Mutating an antibody Fv against a DUF1059 protein

The target is a DUF1059 domain-containing protein from Haloferacales. Its site comprises an acid-rich helix, the following loop and the start of another helix. Every structure and binding effect described here is predicted by computation rather than measured.

Target sequence: MDRNIVYIGDCLYECGFSVSVGNEDQAVEQLCEHHWDTHRLAIDPLDVSQFLQRRSYHGGRRSTNVSSKGLLS

Starting binder: VH: EVKLVESGEGLVKPGGSLKLSCAASGFTFKYSEMSWVRQTPEKRLDWVAYISLIGSRTYYADTVKGRFTISRDNARNTLYLQMSSLKSEDTAMYYCTRDIPVNGRLLTDVWGTGTTVTVSS VL: DIVMTQSQKFMSTSVGDRVSVTCKASQNIENFLAWYQQKSGQSPKVVIYSASNRYSGVPDRFTGSGSGTDFTLTISNVQSEDLAEYFCHQNYTRPTTFGGGTKLEIK

A model of the two together, with the target as the first chain:
């Protein structure tokens, strides 16, 4: 039951690609796949998971939970 | 300790089917892309199949496309290879492998112990 | 597909010697090459990645060199436990492909 949580992440190259989905593992995979498809870069899924923003929705209102500083190294 | 252990070895007639399993431990399985690689009796190494983190993408060597299916169960830390319409040239030692990102490409850094598939009339 | 060629199928050497195993790619693969060691009855193990980086736990007598199309694995001060087959592997593009292997024999 992940309908109340949305995982959001942006391309590390800021190319305009973003994910917004209710499943964390799917968000990680989509970001990893984007980076390979668009930038020919295999990136570490663990780093991606730490970048994701979590937004919770309760009764039609949302809250954002920033889970990590997820910086490029 | 990172470990990959294959099972499901068998002797199968041409046209038969076999399912291989690979038990993974010592790392976060769902964050690793995985492959199957086989080694023929002549010792040639051939990549067989690849699967993404949650399985939304799979790729196959041309020689097995349409006959083999790679899958994974991340809750059970297990990789699978379903083989159908087996041919004598599929005879090999099959290895489960972990692929990790290094310098922007996937490196195969850990190999399982291997399991033998023999296809013989 | 990128063809990886190891022209020497067998090499014979003695403990303490230096030996070089070569690998040639059919096109430029930059430095996206790994070397694997396979001892009899065992699965392959990565020795070198990114053409020249030693994998964790690999003795410093193993060195990798080259880029583009021509690559070399050099083993200095060869030891009896280095008896194995050595494969190169390109991870530049899919499908990833292996060399045919070079079997190192220790006298």
């Amino acid at each position: 039951m992940d309908r109340n949580i949305v995982y959001i992440g942006d391309c590390l190259y800021e190319c305009g690609f973003s994910v917004s989905v209710g499943n964390e593992d799917q968000a990680v995979e989509q970001l990893c796949e984007h980076h390979w498809d668009t930038h020919r870069l295999a990136i570490d899924p663990l780093d991606v998971s730490q970048f994701l923003q979590r937004r919770s929705y309760h009764g039609g209102r949302r809250s954002t939970n920033v889970s990590s500083k997820g910086l490029l190294s | 300790e990172v470990k990959l252990v294959e099972s499901g070895e068998g002797l199968v007639k041409p046209g038969g089917s076999l399912k291989l399993s690979c038990a993974a431990s010592g790392f976060t399985f769902k964050y690793s892309e995985m492959s199957w690689v086989r080694q023929t009796p002549e010792k040639r190494l051939d990549w067989v199949a690849y699967i993404s983190l949650i399985g939304s993408r799979t790729y196959y060597a041309d020689t097995v496309k349409g006959r083999f299916t790679i899958s994974r169960d991340n809750a059970r830390n297990t990789l699978y290879l379903q083989m159908s319409s087996l041919k004598s040239e599929d005879t090999a030692m099959y290895y489960c492998t972990r692929d990790i990102p290094v310098n922007g490409r996937l490196l195969t850094d850990v190999w399982g112990t291997g399991t033998t598939v023999t296809v013989s009339s | 597909d990128i063809v990886m060629t190891q022209s020497q199928k067998f090499m014979s050497t003695s403990v303490g010697d230096r030996v070089s195993v070569t690998c040639k790619a059919s096109q430029n693969i930059e430095n996206f090459l790994a070397w694997y060691q396979q001892k009899s009855g065992q699965s392959p193990k990565v020795v070198i990645y990114s053409a020249s980086n030693r994998y964790s736990g690999v003795p410093d007598r193993f060195t990798g060199s080259g880029s583009g199309t021509d690559f070399t694995l050099t083993i200095s001060n060869v030891q009896s436990e280095d008896l194995a087959e050595y494969f190169c592997h390109q991870n530049y593009t899919r499908p990833t492909t292996f060399g045919g292997g070079t079997k190192l024999e220790i006298k």

The prefixes H: and L: mark the binder's heavy and light chains, and residues without a prefix are the target's. Numbering is sequential along each chain, not by an antibody scheme. Each variant is made from the incumbent, the best design so far, and its mutations carry forward only if it becomes the incumbent.

Q: In CDR-H3, H:Gly104 forms a backbone-to-backbone hydrogen bond with Ala42, while H:Arg105 lies against Trp36 and hydrogen-bonds to Arg40's backbone. Will H:G104S + H:R105G let the binder engage the target more strongly?

A: No, less strongly, by prediction. H:Ser104 holds no steady contact and H:Gly105 only grazes Trp36 and Ala42, although L:Phe32 now meets Trp36. Losing the arginine may loosen the whole loop, but this pair cannot apportion blame.

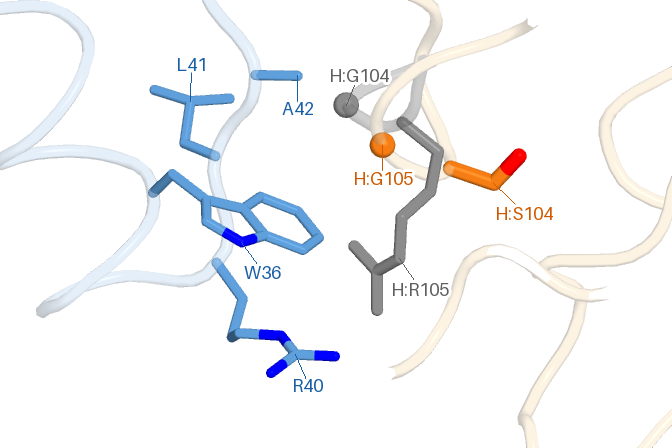
H:G104S + H:R105G, with old side chains gray, new ones orange and the target's Trp36, Arg40, Leu41 and Ala42 blue. These views use one predicted model apiece and draw its polar contacts as dashes; only those that persist from model to model count as bonds in the text.

Q: H:Gly104 bonds to Ala42's backbone, and L:Tyr92 in CDR-L3 skims Trp36. Does H:G104S + L:Y92D disrupt association with the target?

A: No, predicted association is promoted, and this variant becomes the incumbent. H:Ser104 keeps the backbone bond and adds packing against Leu41. L:Asp92 makes a salt bridge and a backbone hydrogen bond with Arg40. Pairing with this basic residue plausibly helps, though either mutation may contribute.

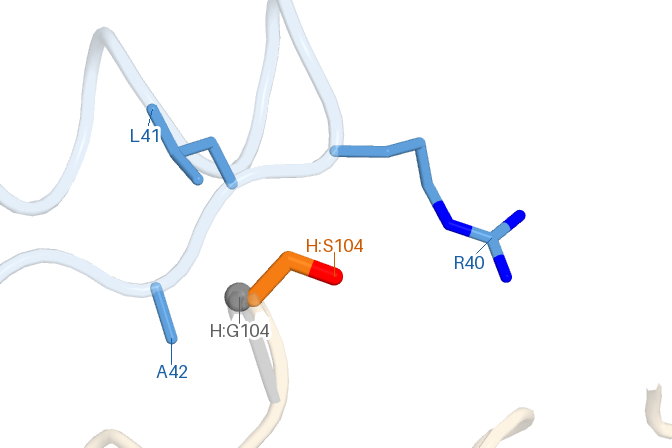
H:G104S beside Arg40, Leu41 and Ala42.

Q: H:Arg105 contacts Trp36 and Arg40's backbone, but also sits near Arg40's positive charge. Imagine a binder differing from the incumbent only by H:R105M. How would its affinity compare?

A: Its predicted affinity is lower. Methionine merely brushes Ala42, while L:Phe32 picks up Trp36. Arginine's packing and hydrogen bond apparently outweigh any repulsion between the like charges.

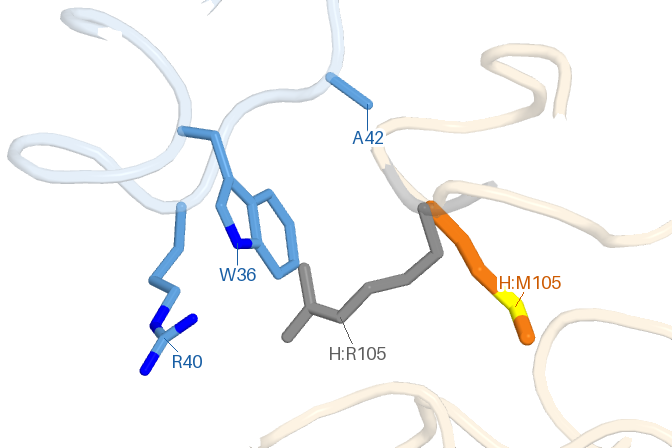
H:R105M with Trp36, Arg40 and Ala42.

Q: H:Ser104 touches Leu41 and bonds to Ala42's backbone. True or false: H:S104A would favor binding.

A: False; computed binding is about the same, so serine stays. Alanine makes both contacts, suggesting that the hydroxyl is dispensable.

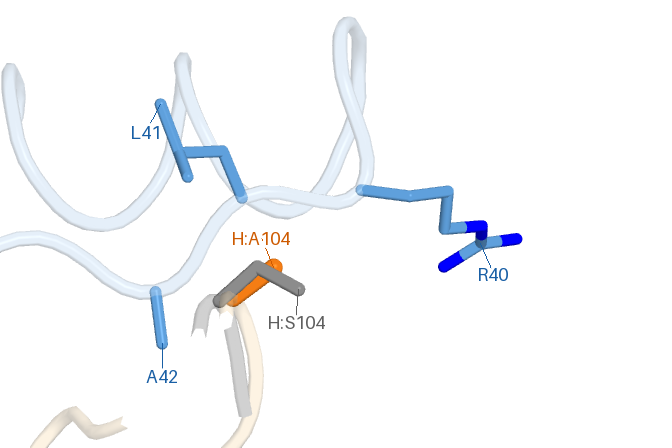
H:S104A next to Arg40, Leu41 and Ala42.

Q: H:Tyr31 in CDR-H1 rests against Pro45, Leu46 and Ser49. H:Arg57 in CDR-H2 lies along Glu33 and forms salt bridges with it and Asp37. If the incumbent acquires H:Y31R + H:R57K, which way would binding move?

A: Upward, the prediction says, making this the incumbent. H:Arg31 retains Pro45 and Leu46, trades Ser49 for Val28 and forms a salt bridge with Asp25. H:Lys57 keeps the Glu33 packing and the Asp37 bridge, and H:Leu53 gains Val28. Arginine may suit position 31 because its stem covers nonpolar residues while its tip reaches an acid, but its effect is not isolated.

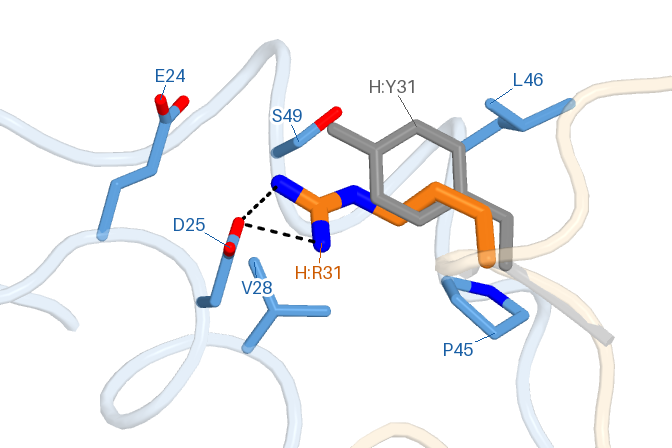
H:Y31R among Asp25, Val28, Pro45, Leu46 and Ser49.

Q: H:Ile54 covers Asp25, Gln26 and Glu29, with a backbone hydrogen bond to Glu29. H:Asp99 has no lasting target contact. Would you call H:I54G + H:D99E a stronger or weaker binder?

A: Much weaker, as modelled. H:Gly54 keeps its backbone bond but none of the packing, H:Leu53 loses its bond to Glu29, and H:Glu99 stays unengaged. The likely cost is stripping a side chain from the helix surface, perhaps also making the loop more flexible.

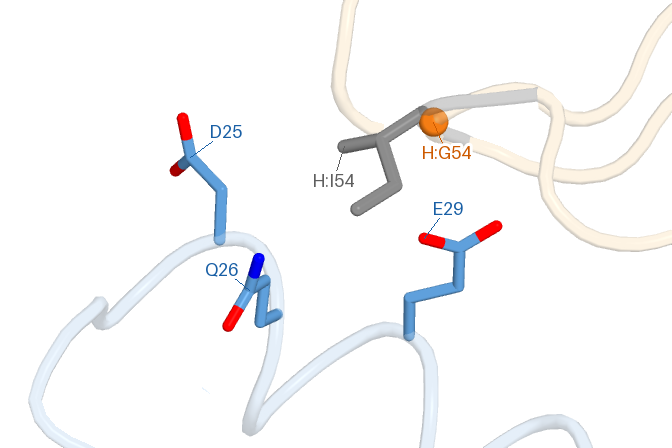
H:I54G facing Asp25, Gln26 and Glu29.

Q: H:Ile54 still covers that patch in the incumbent, while L:Asn91 makes no persistent target contact. Will H:I54G + L:N91T let the binder engage more strongly?

A: No, it is predicted to engage far less strongly. H:Gly54 and now H:Gly55 bond to Glu29 through their backbones, but the packing is gone, and L:Thr91 adds no steady contact. Two large losses sharing H:I54G point to isoleucine's bulk as important, though neither tests it alone.

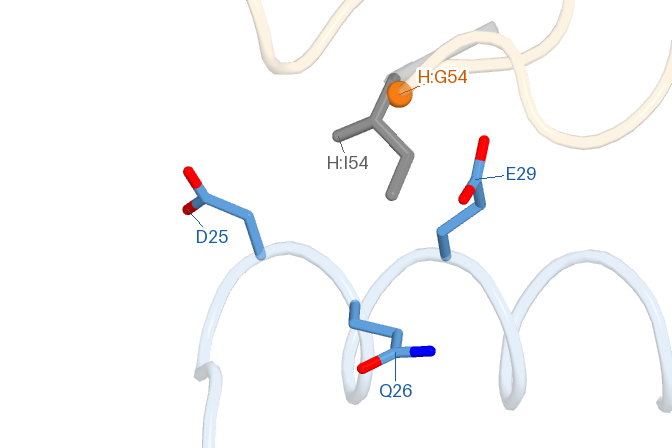
H:I54G in this variant, with Asp25, Gln26 and Glu29.

Q: H:Thr28 grazes Leu46. H:Leu53 nestles among Val28, Glu29 and Pro45, its backbone bonded to Glu29. Does H:T28G + H:L53R disrupt association?

A: Yes, predicted association is severely disrupted. No reliable bound arrangement emerges, so contacts cannot explain the loss. A long, charged arginine may fit poorly in leucine's largely nonpolar niche, though the glycine could also matter.

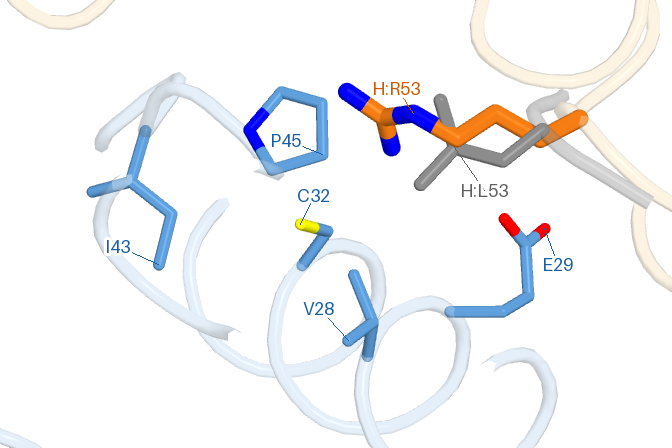
H:L53R amid Val28, Glu29, Cys32, Ile43 and Pro45.

Q: H:Leu53 occupies that niche, and H:Arg105 holds Trp36 and Arg40's backbone. Imagine the incumbent with H:L53M + H:R105K. How would its affinity compare?

A: Computed affinity is lower. H:Met53 keeps Pro45 and the Glu29 bond, but packs against Cys32 instead of Val28 and Glu29. H:Lys105 only skims Trp36, Arg40 and Ala42. Neighbors readjust, with H:Leu106 reaching Trp36 and H:Ser104 leaving Leu41. Positive charge alone may not replace arginine's flat, hydrogen-bonding tip, although methionine could share the blame.

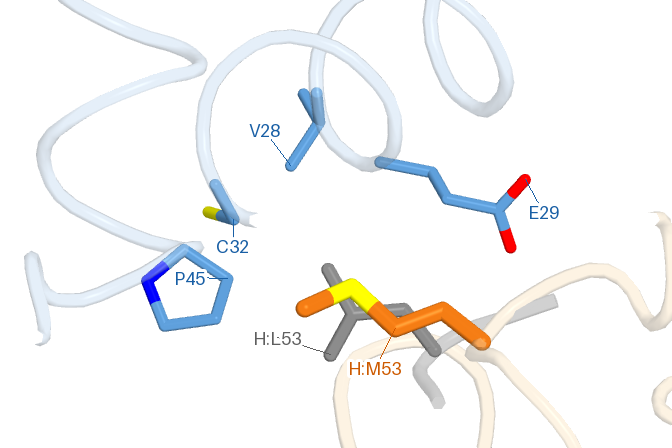
H:L53M with Val28, Glu29, Cys32 and Pro45.

Q: H:Pro101 in CDR-H3 sits against Ala42, Ile43 and Asp44. True or false: H:P101A would favor binding.

A: True, by prediction, and this variant becomes the incumbent. Alanine keeps Ala42 and Ile43 and gives up Asp44. The contacts do not explain the gain; possibly the loop settles more comfortably without proline's rigid ring.

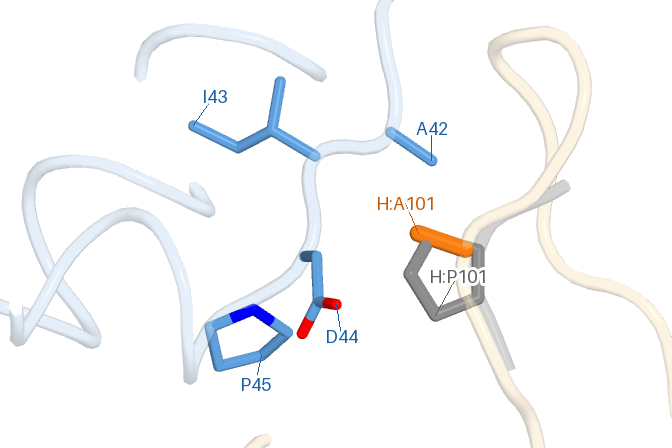
H:P101A alongside Ala42, Ile43, Asp44 and Pro45.

Q: H:Ala101 meets Ala42 and Ile43, and L:Thr93 lightly touches Arg40. If the incumbent acquires H:A101Y + L:T93E, which way would binding move?

A: Sharply downward, as computed. Tyrosine spreads from Ala42 to Pro45, while L:Glu93 finds no steady partner. H:Thr28 gains Leu46 and L:Phe32 gains Trp36, but H:Arg105 loses its Trp36 packing and Arg40 bond, and H:Arg31 stops packing against Asp25. The bulky ring may shift the binder off more valuable contacts, though the glutamate's share is unknown.

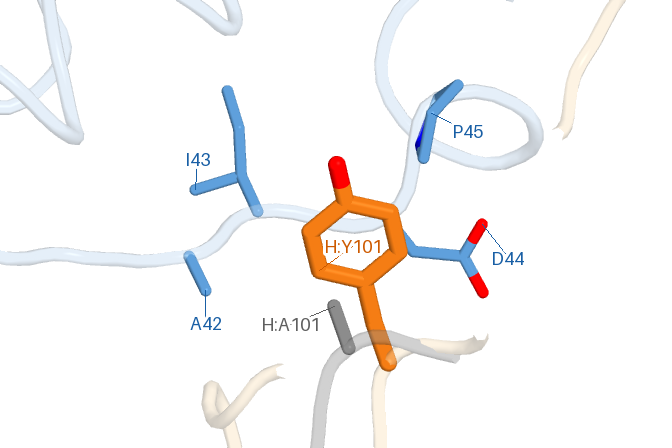
H:A101Y alongside Ala42, Ile43, Asp44 and Pro45.

Q: H:Ser56 hydrogen-bonds to Glu29 through both backbone and side chain, and H:Ser104 contacts Leu41 and Ala42. Would H:S56G + H:S104Y give a stronger or weaker binder?

A: Weaker, in the prediction. H:Gly56 keeps only the backbone bond, though H:Ser52 and H:Gly55 add helix contacts. H:Tyr104 preserves serine's contacts, but H:Arg105 lets go of Trp36 and Arg40's backbone. The missing hydroxyl at 56, crowding from tyrosine, or both could be responsible.

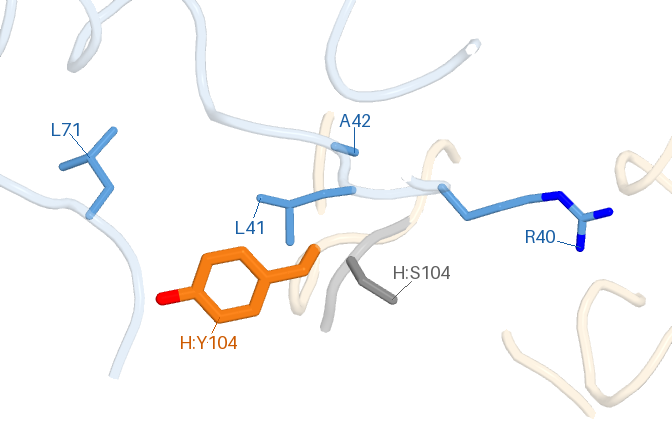
H:S104Y with Arg40, Leu41, Ala42 and Leu71.

Q: H:Lys57 lies along Glu33 and pairs with Asp37. Will H:K57I let the binder engage more strongly?

A: No, less strongly, as modelled. Isoleucine still touches Glu33 but cannot form the salt bridge, and H:Arg31 loses its packing against Asp25. This acidic stretch seems to reward positive charge beyond simple contact.

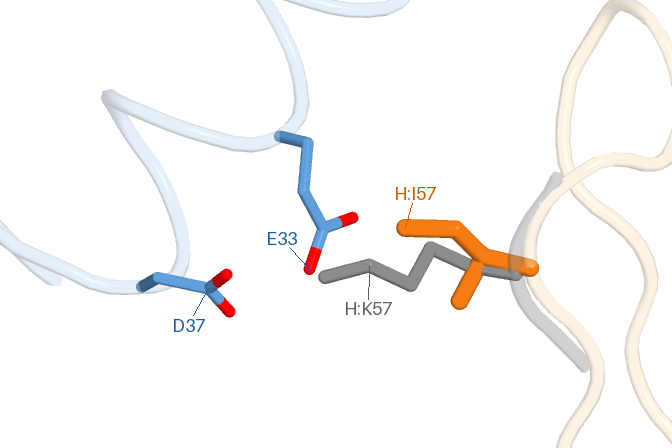
H:K57I opposite Glu33 and Asp37.

Q: H:Lys57 contacts those same acids, while L:Arg94 just reaches Trp36. Does H:K57E + L:R94I disrupt association?

A: Yes, modelled association is badly disrupted, and the binder's placement is too uncertain to assign contacts. Repulsion between glutamate and the two acids is a reasonable guess, but removing the light-chain arginine may contribute.

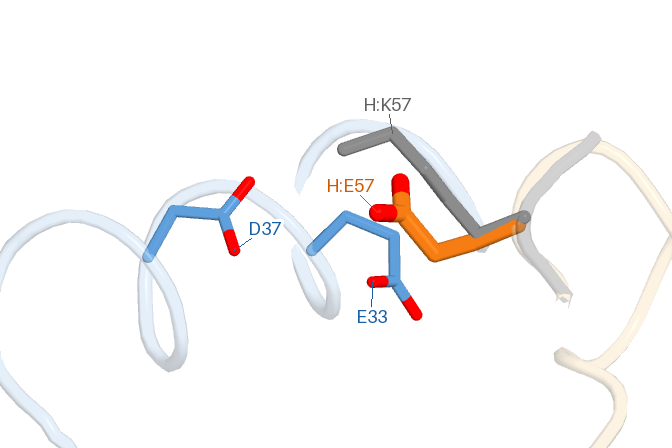
H:K57E laid onto the earlier design's pose, with Glu33 and Asp37.

Q: H:Ser52 hydrogen-bonds to Glu29, which H:Gly55 only brushes. Imagine the incumbent with H:S52M + H:G55P. How would its affinity compare?

A: Predicted affinity is far lower, with no dependable complex to show why. Methionine lacks serine's hydroxyl, and proline restricts the backbone and removes an amide hydrogen, so either might spoil the turn around Glu29.

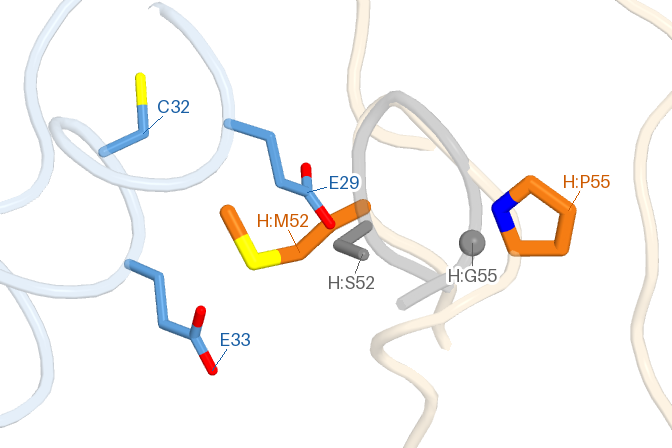
H:S52M + H:G55P near Glu29, Cys32 and Glu33.

The best design overall carries H:Y31R + H:R57K + H:P101A + H:G104S + L:Y92D. It is predicted to bind far better than the starting binder, and its interface is modelled with confidence.

Final binder: VH: EVKLVESGEGLVKPGGSLKLSCAASGFTFKRSEMSWVRQTPEKRLDWVAYISLIGSKTYYADTVKGRFTISRDNARNTLYLQMSSLKSEDTAMYYCTRDIAVNSRLLTDVWGTGTTVTVSS VL: DIVMTQSQKFMSTSVGDRVSVTCKASQNIENFLAWYQQKSGQSPKVVIYSASNRYSGVPDRFTGSGSGTDFTLTISNVQSEDLAEYFCHQNDTRPTTFGGGTKLEIK

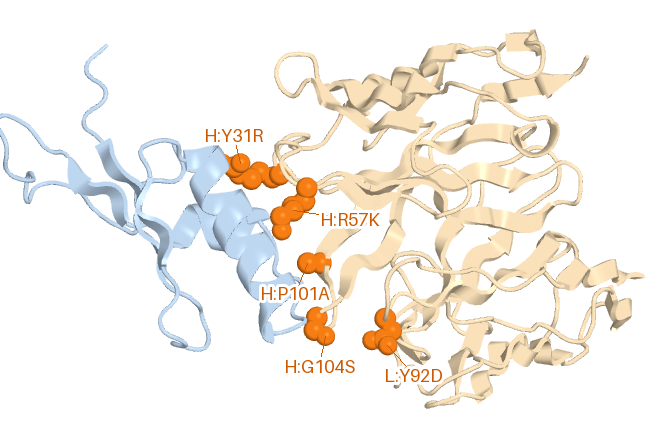
The whole final complex, with the target pale blue, the binder pale orange and side chains that differ from the start as orange spheres.

Along the acidic helix, the predictions favor basic side chains flanking a hydrogen-bonding turn. H:Lys30 and H:Arg31 pair with Asp25, and H:Lys57 with Asp37. Between these acids, Glu29 accepts bonds from the CDR-H2 backbone and the small polar side chains of H:Ser52 and H:Ser56, while branched, nonpolar H:Leu53 and H:Ile54 supply packing.

At the target's loop, they favor alanine at heavy position 101, a small serine or alanine at 104 with its backbone bonded to Ala42, and arginine at 105 against Trp36 and Arg40's backbone. H:Leu106 covers Ala42, and acidic L:Asp92 complements Arg40.

They argue against replacing H:Arg105 or removing the positive charge of H:Lys57. With less certainty, since the mutations come in pairs, they also disfavor heavy-chain glycine at 54, arginine at 53, aromatic bulk at 101 or 104, and changes that deprive the turn around Glu29 of hydrogen-bond donors.